# A nanobody against a Maritalea cupin

The starting design is a 121-residue nanobody that rests all three CDR loops, and part of its framework, against a Cupin 2 conserved barrel domain-containing protein from Maritalea. All structures and effects on binding described here are computed, not measured.

Target sequence: MRVKFDDLLEKLPGPATRKWPNGVWFAPAFNSDTLSVQLYTPKTGTYPTPPGVNIIYLAIRGRADVSISGVRHDMQIGDVVPVEADVPHEFVSFTSDFAVYVVFWRSLAQIKKREKAKAEAKRKAEENA

Starting nanobody: QVQLQESGGGLVQPGGSLRLSCAASGRTVRLDQVSWFRQAPGKEREFVAVAERFLDTAFYADSVQGRFTVSRDDAKNTVYLQMNSLKPEDTAVYYCAIIYVDSSGNVYSYWGQGTQVTVSA

A model of the two together, with the target as the first chain:
Amino acid sequence: MRVKFDDLLEKLPGPATRKWPNGVWFAPAFNSDTLSVQLYTPKTGTYPTPPGVNIIYLAIRGRADVSISGVRHDMQIGDVVPVEADVPHEFVSFTSDFAVYVVFWRSLAQIKKREKAKAEAKRKAEENA
Amino acid sequence: QVQLQESGGGLVQPGGSLRLSCAASGRTVRLDQVSWFRQAPGKEREFVAVAERFLDTAFYADSVQGRFTVSRDDAKNTVYLQMNSLKPEDTAVYYCAIIYVDSSGNVYSYWGQGTQVTVSA
């Protein structure tokens, strides 16, 4: 199986505008129970990341500067930028054609912790209903 | 083929609430990522929210942040948009949409037919 970059780019939902940036990305290339690969083409700001998920950025077009824990890194085509869960980061600048594949993933320990927290939250919700 | 159907729209007073549903018919299609858009007459279609199954979260447009909430029922293969504190400017046809990648790597975009939400006194 091969998923083409141009096919994903063409299918990004809705018009992206400067007033309404498409900061969340919308072209899933591959999903499993343990990882998700998505095409990301930022227009403004950074991709918001929930807690408890690890990230790998794979730069495929354009250039960007990414700040990770306050340290800037130059990101060029072919670069791999891992960011561990809950580490603050943001794309502080990028070219208008910047595109990156984002791999979201969880370790086995993170999956177990998350399942435990979900089960506890469900019990509390049922007690309060 | 995948078909998406929105439901739950209607007429409501300002400050009221509605819950929209987006359901998929199709044997093997999971709603891993569902986007909500809306379009008012004479305006461009605008992003409302996106639900991310893997991330267990959703992202919202600034105009609806704090008032709208996404949830899902994986057993029914359905995503919901709970709309609270509705305002006249929320009046629009609401659409859900997905991007689907098949086993051969072909990329498809599917959109529902839309459901009308009208907020007026």

Residues are numbered sequentially along each chain, not by an antibody scheme. CDR3 lies along the target's N-terminal segment, CDR1 meets the target strand around Phe26 and Pro28, and CDR2 reaches toward target Pro50, Phe104 and Arg114. Each design is made from, and compared with, the best so far, called the baseline.

## CDR3 and the target's N-terminal segment

The first design has phenylalanine in place of Ile99 and leucine in place of Ser109. Ile99 touches target Lys11, Pro13, Ala27 and Pro28, while Ser109 only grazes Lys11. Carrying both substitutions, the binder forms a stronger predicted interaction than the starting design. Phe99 trades target Pro13 for Leu8, and Leu109 covers Lys11 and Pro13. Together they probably bury more nonpolar surface, though neither can be credited alone. Both enter the baseline.

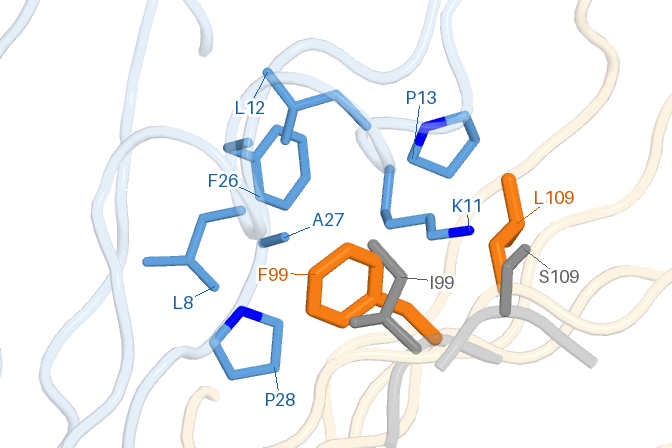
Phenylalanine in place of Ile99 and leucine in place of Ser109, with old side chains gray, new ones orange, and target residues including Leu8, Lys11 and Pro13 blue. These views use one predicted model apiece and draw its polar contacts as dashes; the discussion ignores those that don't recur across predictions.

The next design has aspartate in place of Leu55, which touches target Pro50 and Phe104, and tyrosine in place of Phe99, which meets target Leu8, Lys11, Ala27 and Pro28. On this prediction, the pair would make binding far weaker. The binder cannot be placed reliably, so its contacts are unknown. Both substitutions bring polar groups to largely nonpolar sites, and either could be responsible.

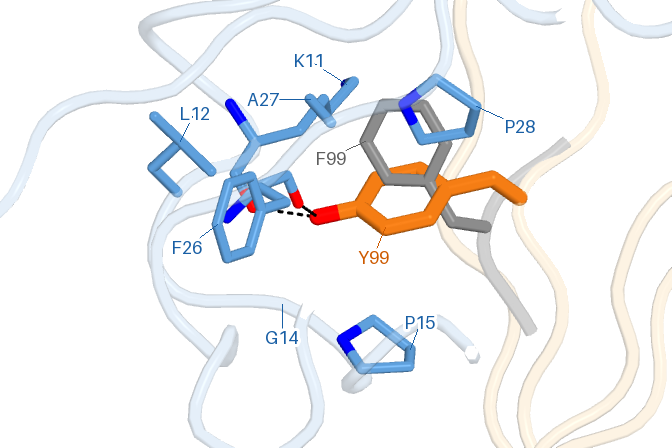
Tyrosine in place of Phe99, with target residues including Lys11, Phe26, Ala27 and Pro28.

Asparagine in place of Phe99, at that same patch, comes with arginine in place of Gly105, which skims target Met1, Arg2 and Val3. This is likely a far poorer binder than the baseline. Again no dependable pose emerges. Loss of the ring could matter, as could a long, positive side chain near target Arg2.

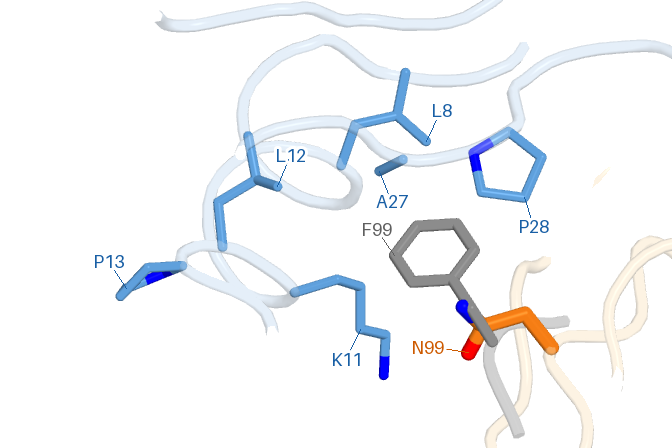
Asparagine in place of Phe99, with target residues including Leu8, Lys11, Ala27 and Pro28.

## The central contacts and flanking loops

Threonine in place of Val50 changes a residue lying against target Val24 and Phe26. The modelled association is disfavored relative to the baseline. Thr50 keeps the contact with Phe26 but loses Val24. The two side chains are similar in shape, so exchanging a methyl for a hydroxyl beside a hydrophobic surface is the probable cost.

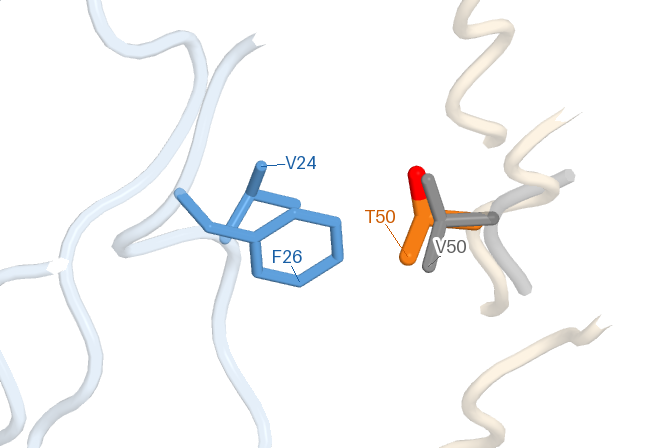
Threonine in place of Val50, with target Val24 and Phe26.

Another design combines tyrosine in place of Ser35 with isoleucine in place of Phe59. Ser35 brushes target Pro13 and Val24, and Phe59 rests on target Phe26, Tyr47 and Pro48. Against the baseline, predicted binding is much weaker. Tyr35 presses against Pro13 and Val24 and hydrogen-bonds to the Phe26 backbone, while binder Gln33 loses its own bond there. Ile59 no longer reaches Phe26. The new contacts may not compensate for those lost.

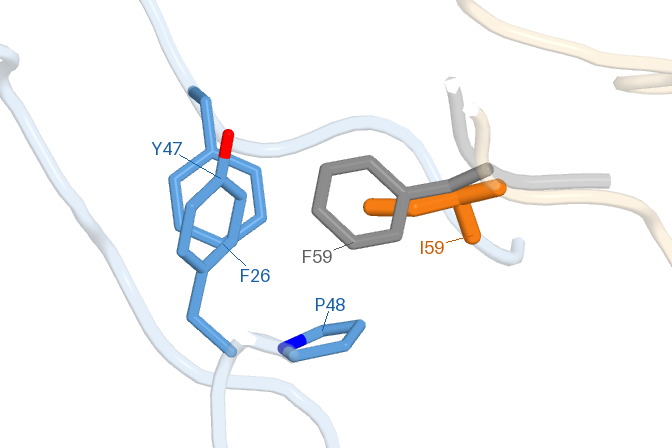
Isoleucine in place of Phe59, with target Phe26, Tyr47 and Pro48.

Glutamate in place of Asp56 accompanies tyrosine in place of Phe99. Asp56 forms salt bridges with target Arg114 and Lys118, and Phe99 occupies the patch beside target Leu8. With these substitutions, the binder forms a far weaker computed interaction than the baseline. Glu56 keeps both bridges, whereas Tyr99 leaves Leu8 and hydrogen-bonds to the backbone of target Lys11, and the pose shifts. Both designs containing Tyr99 fare badly, which casts suspicion on its hydroxyl without isolating it.

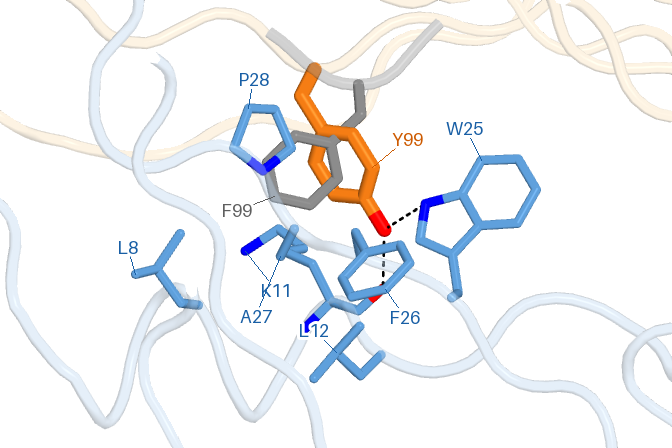
Tyrosine in place of Phe99, with target residues including Leu8, Lys11, Ala27 and Pro28.

Alanine in place of Leu55 is paired with asparagine in place of Ser104. Leu55 spans target Pro50 and Phe104, while Ser104 hardly reaches target Met1 and Arg2. On this prediction, binding would be weaker. Ala55 retains only Pro50, and Asn104 stays peripheral, so the shortened hydrophobic side chain is the likelier cause.

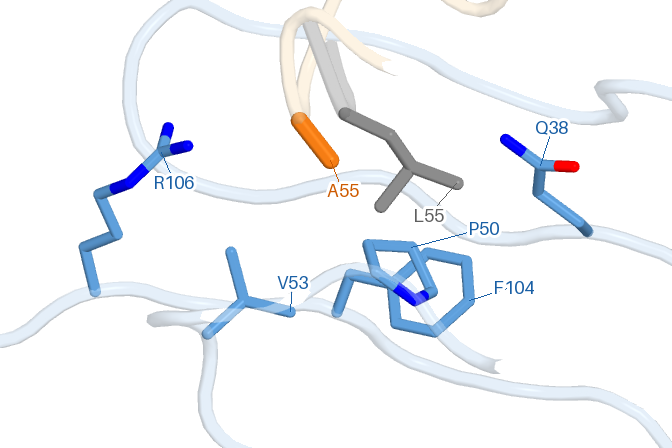
Alanine in place of Leu55, with target residues including Pro50, Val53 and Phe104.

The next design has aspartate in place of Gly105, which skims the target's N-terminus, and tyrosine in place of Leu109, which covers target Lys11 and Pro13. It is likely a much poorer binder than the baseline. Its placement is too uncertain for contacts to explain the loss.

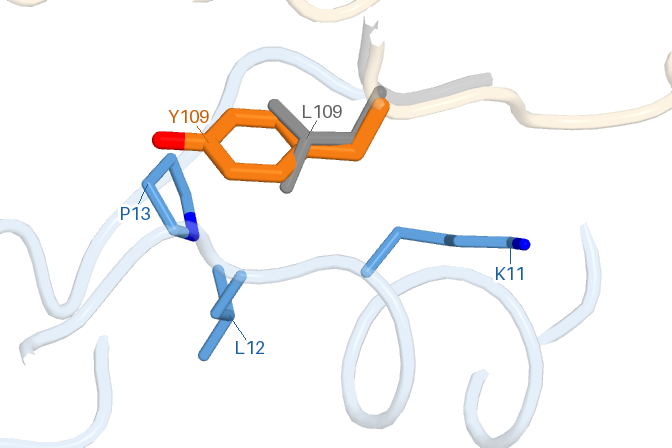
Tyrosine in place of Leu109, laid onto the earlier design's pose, with target Lys11, Leu12 and Pro13.

Glycine in place of Ser35 comes with isoleucine in place of Phe54. Ser35 lightly touches target Pro13 and Val24. Phe54 nestles among target Thr34, Leu35, Ser36, Phe104 and Arg106, with a backbone hydrogen bond to Arg106. Predicted association is strongly disfavored relative to the baseline. Ile54 rests only on target Asn31, binder Leu55 takes over the bond to Arg106, and Gly35 grazes target Trp25. Vacating the ring's site is a plausible cause, though glycine may also loosen the binder.

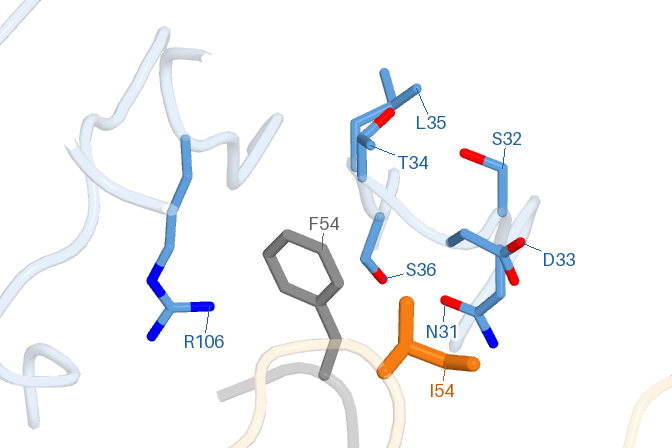
Isoleucine in place of Phe54, with target residues including Asn31, Thr34, Leu35, Ser36 and Arg106.

## CDR2 beside target Pro50

Isoleucine in place of Thr57 alters a residue that touches target Pro50. Compared with the baseline, computed binding is stronger. Ile57 has the same partner, and its hydrocarbon side chain probably suits the proline ring better. Elsewhere, binder Asp32, Gln33 and Glu52 gain packing against target Pro28, Phe26 and Gln38 respectively, while some other contacts lapse. Ile57 joins Phe99 and Leu109 in the baseline.

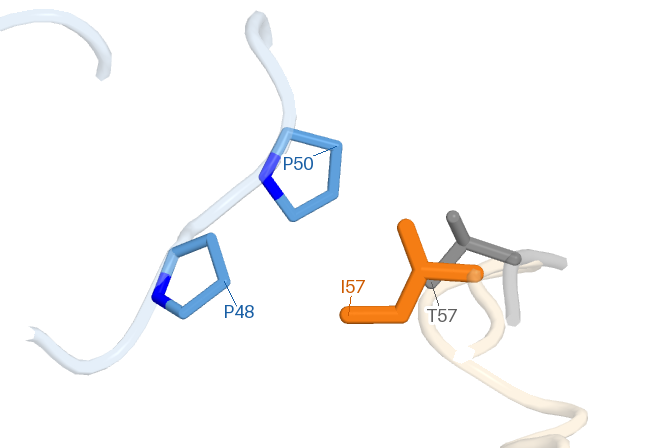
Isoleucine in place of Thr57, with target Pro48 and Pro50.

Tyrosine in place of Ile57 revisits that contact with target Pro50. Carrying it, the binder forms a weaker predicted interaction than the baseline. Tyr57 reaches target Pro51 as well, but the packing just gained by binder Asp32, Gln33 and Glu52 disappears. The larger ring may disturb how the rest of the binder sits.

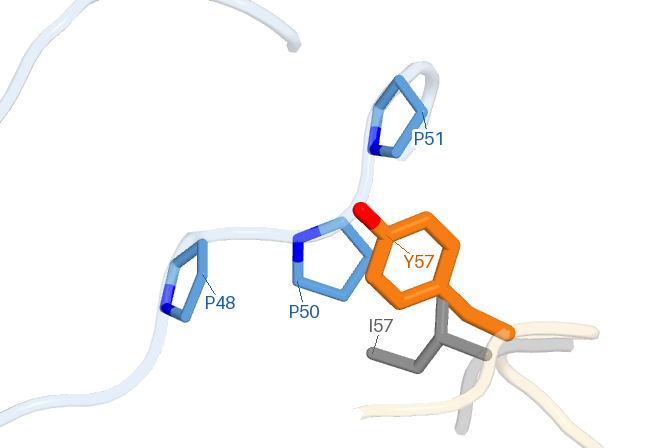
Tyrosine in place of Ile57, with target Pro48, Pro50 and Pro51.

## The CDR3 rim and the polar contacts

Isoleucine in place of Val107 enlarges a side chain lying on target Asp7, Leu8 and Lys11. On this prediction, it would weaken binding. Ile107 adds target Val3 and a backbone hydrogen bond to Lys11, but binder Val101 loses Val3. The extra carbon may simply displace a neighbor.

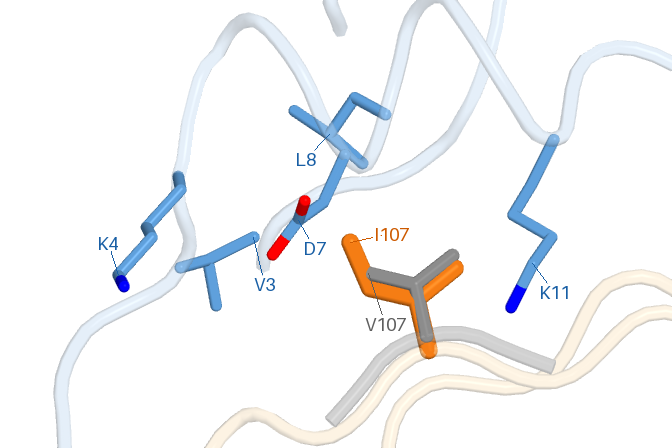
Isoleucine in place of Val107, with target Val3, Lys4, Asp7, Leu8 and Lys11.

Histidine in place of Gly105 adds a side chain where the loop passes lightly over target Met1, Arg2 and Val3. The result is likely a far poorer binder than the baseline. His105 settles against Met1, and the contacts do little to explain so large a loss. Since the arginine and aspartate designs also fare badly, the loop may need glycine's small size or backbone freedom.

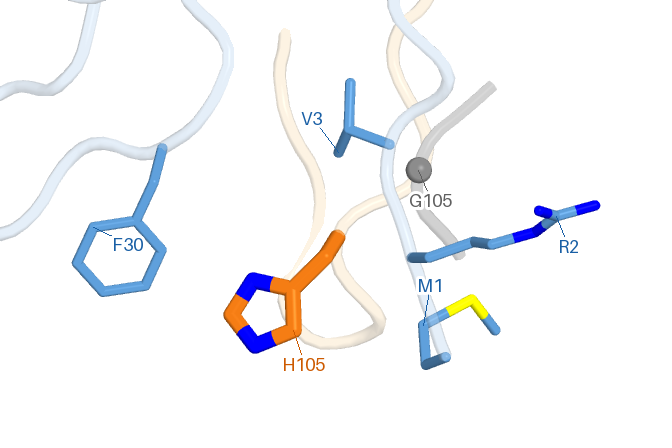
Histidine in place of Gly105, with target Met1, Arg2, Val3 and Phe30.

Phenylalanine in place of Gln33 changes a residue that touches target Phe26 and Pro28 and hydrogen-bonds to the Phe26 backbone. Modelled association is heavily disfavored relative to the baseline. Phe33 keeps both neighbors but cannot make the bond, and binder Val50 loses touch with Phe26. This stretch of target backbone appears to need a polar partner.

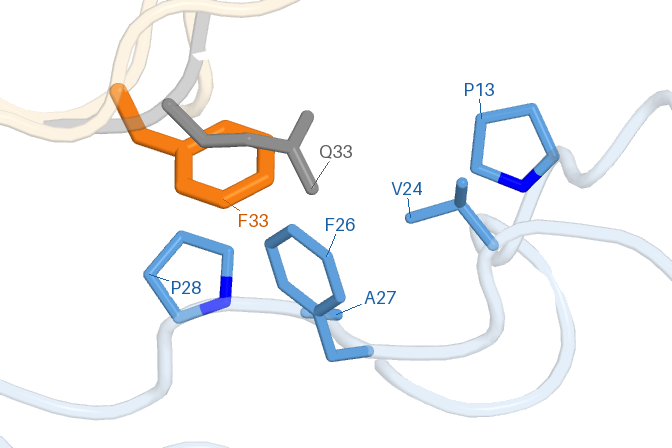
Phenylalanine in place of Gln33, with target residues including Phe26, Ala27 and Pro28.

Tryptophan in place of Leu109 brings a larger side chain to target Lys11 and Pro13. Against the baseline, expected binding is far weaker. Trp109 leaves both for target Pro15, and binder Phe37 loses target Pro13 and Gly14. Bulky rings probably do not fit here, a reading consistent with the earlier Tyr109 design.

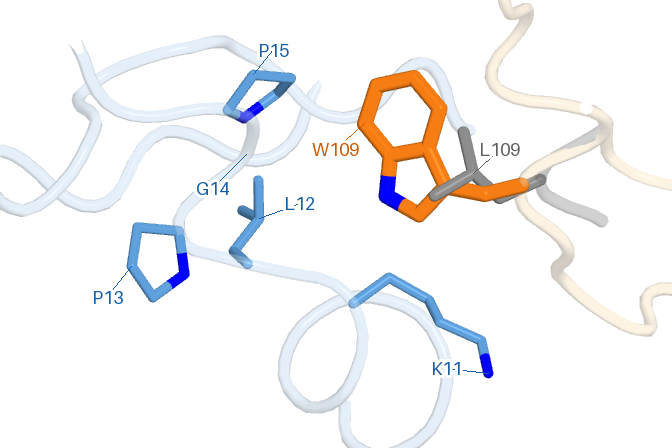
Tryptophan in place of Leu109, with target Lys11 through Pro15.

Aspartate in place of Glu52 is combined with isoleucine in place of Val107. Glu52 touches target Phe26 and Gln38 and hydrogen-bonds to the latter, while Val107 lies on target Asp7, Leu8 and Lys11. Carrying both substitutions, the binder forms a much weaker predicted interaction than the baseline. Asp52 keeps the bond but loses the packing, Ile107 again reaches target Val3, and binder Gln33 loses its bond to Phe26. The drop exceeds that for Ile107 alone, suggesting that the shorter acid adds a cost.

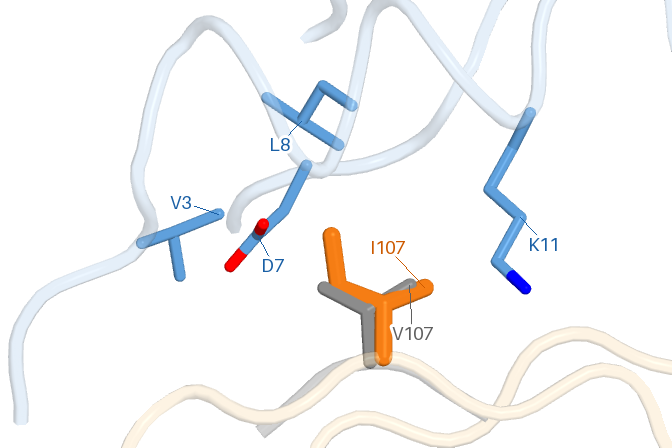
Isoleucine in place of Val107, with target Val3, Asp7, Leu8 and Lys11.

## The whole interface

The best design has isoleucine in place of Thr57, phenylalanine in place of Ile99 and leucine in place of Ser109. It is predicted to bind far better than the starting design, with a confidently modelled interface.

Final nanobody: QVQLQESGGGLVQPGGSLRLSCAASGRTVRLDQVSWFRQAPGKEREFVAVAERFLDIAFYADSVQGRFTVSRDDAKNTVYLQMNSLKPEDTAVYYCAIFYVDSSGNVYLYWGQGTQVTVSA

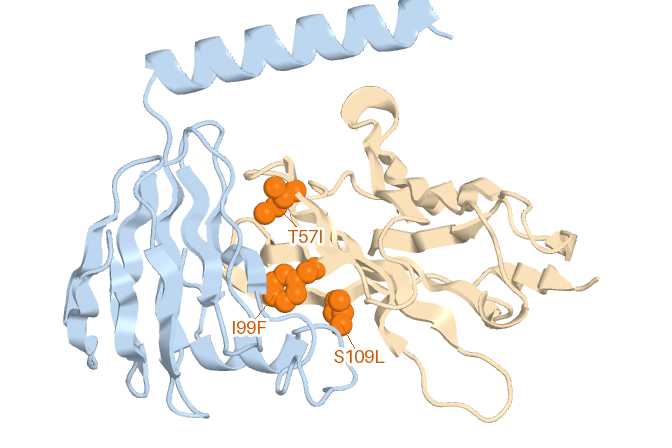
The final complex, with the target pale blue, the binder pale orange and the side chains that differ from the start as orange spheres.

The predictions favor closely fitted nonpolar side chains across this target. In CDR3, that means Phe99 against target Leu8, Ala27 and Pro28, together with Leu109 over target Lys11 and Pro13, while valine stays at 107 and glycine at 105. In CDR2, they favor Val50 against target Val24 and Phe26, and Ile57 on target Pro50. Binder Phe54, Leu55 and Phe59 also appear worth keeping, although that evidence comes from paired substitutions.

Among the binder's polar residues, the predictions favor Gln33 bonding to the backbone of target Phe26, and probably the full reach of Glu52 toward target Gln38. They argue against polar groups at the nonpolar contacts and against bulky rings at binder positions 33, 57, 105 and 109. A larger side chain that gains a contact here often costs the binder others it already has.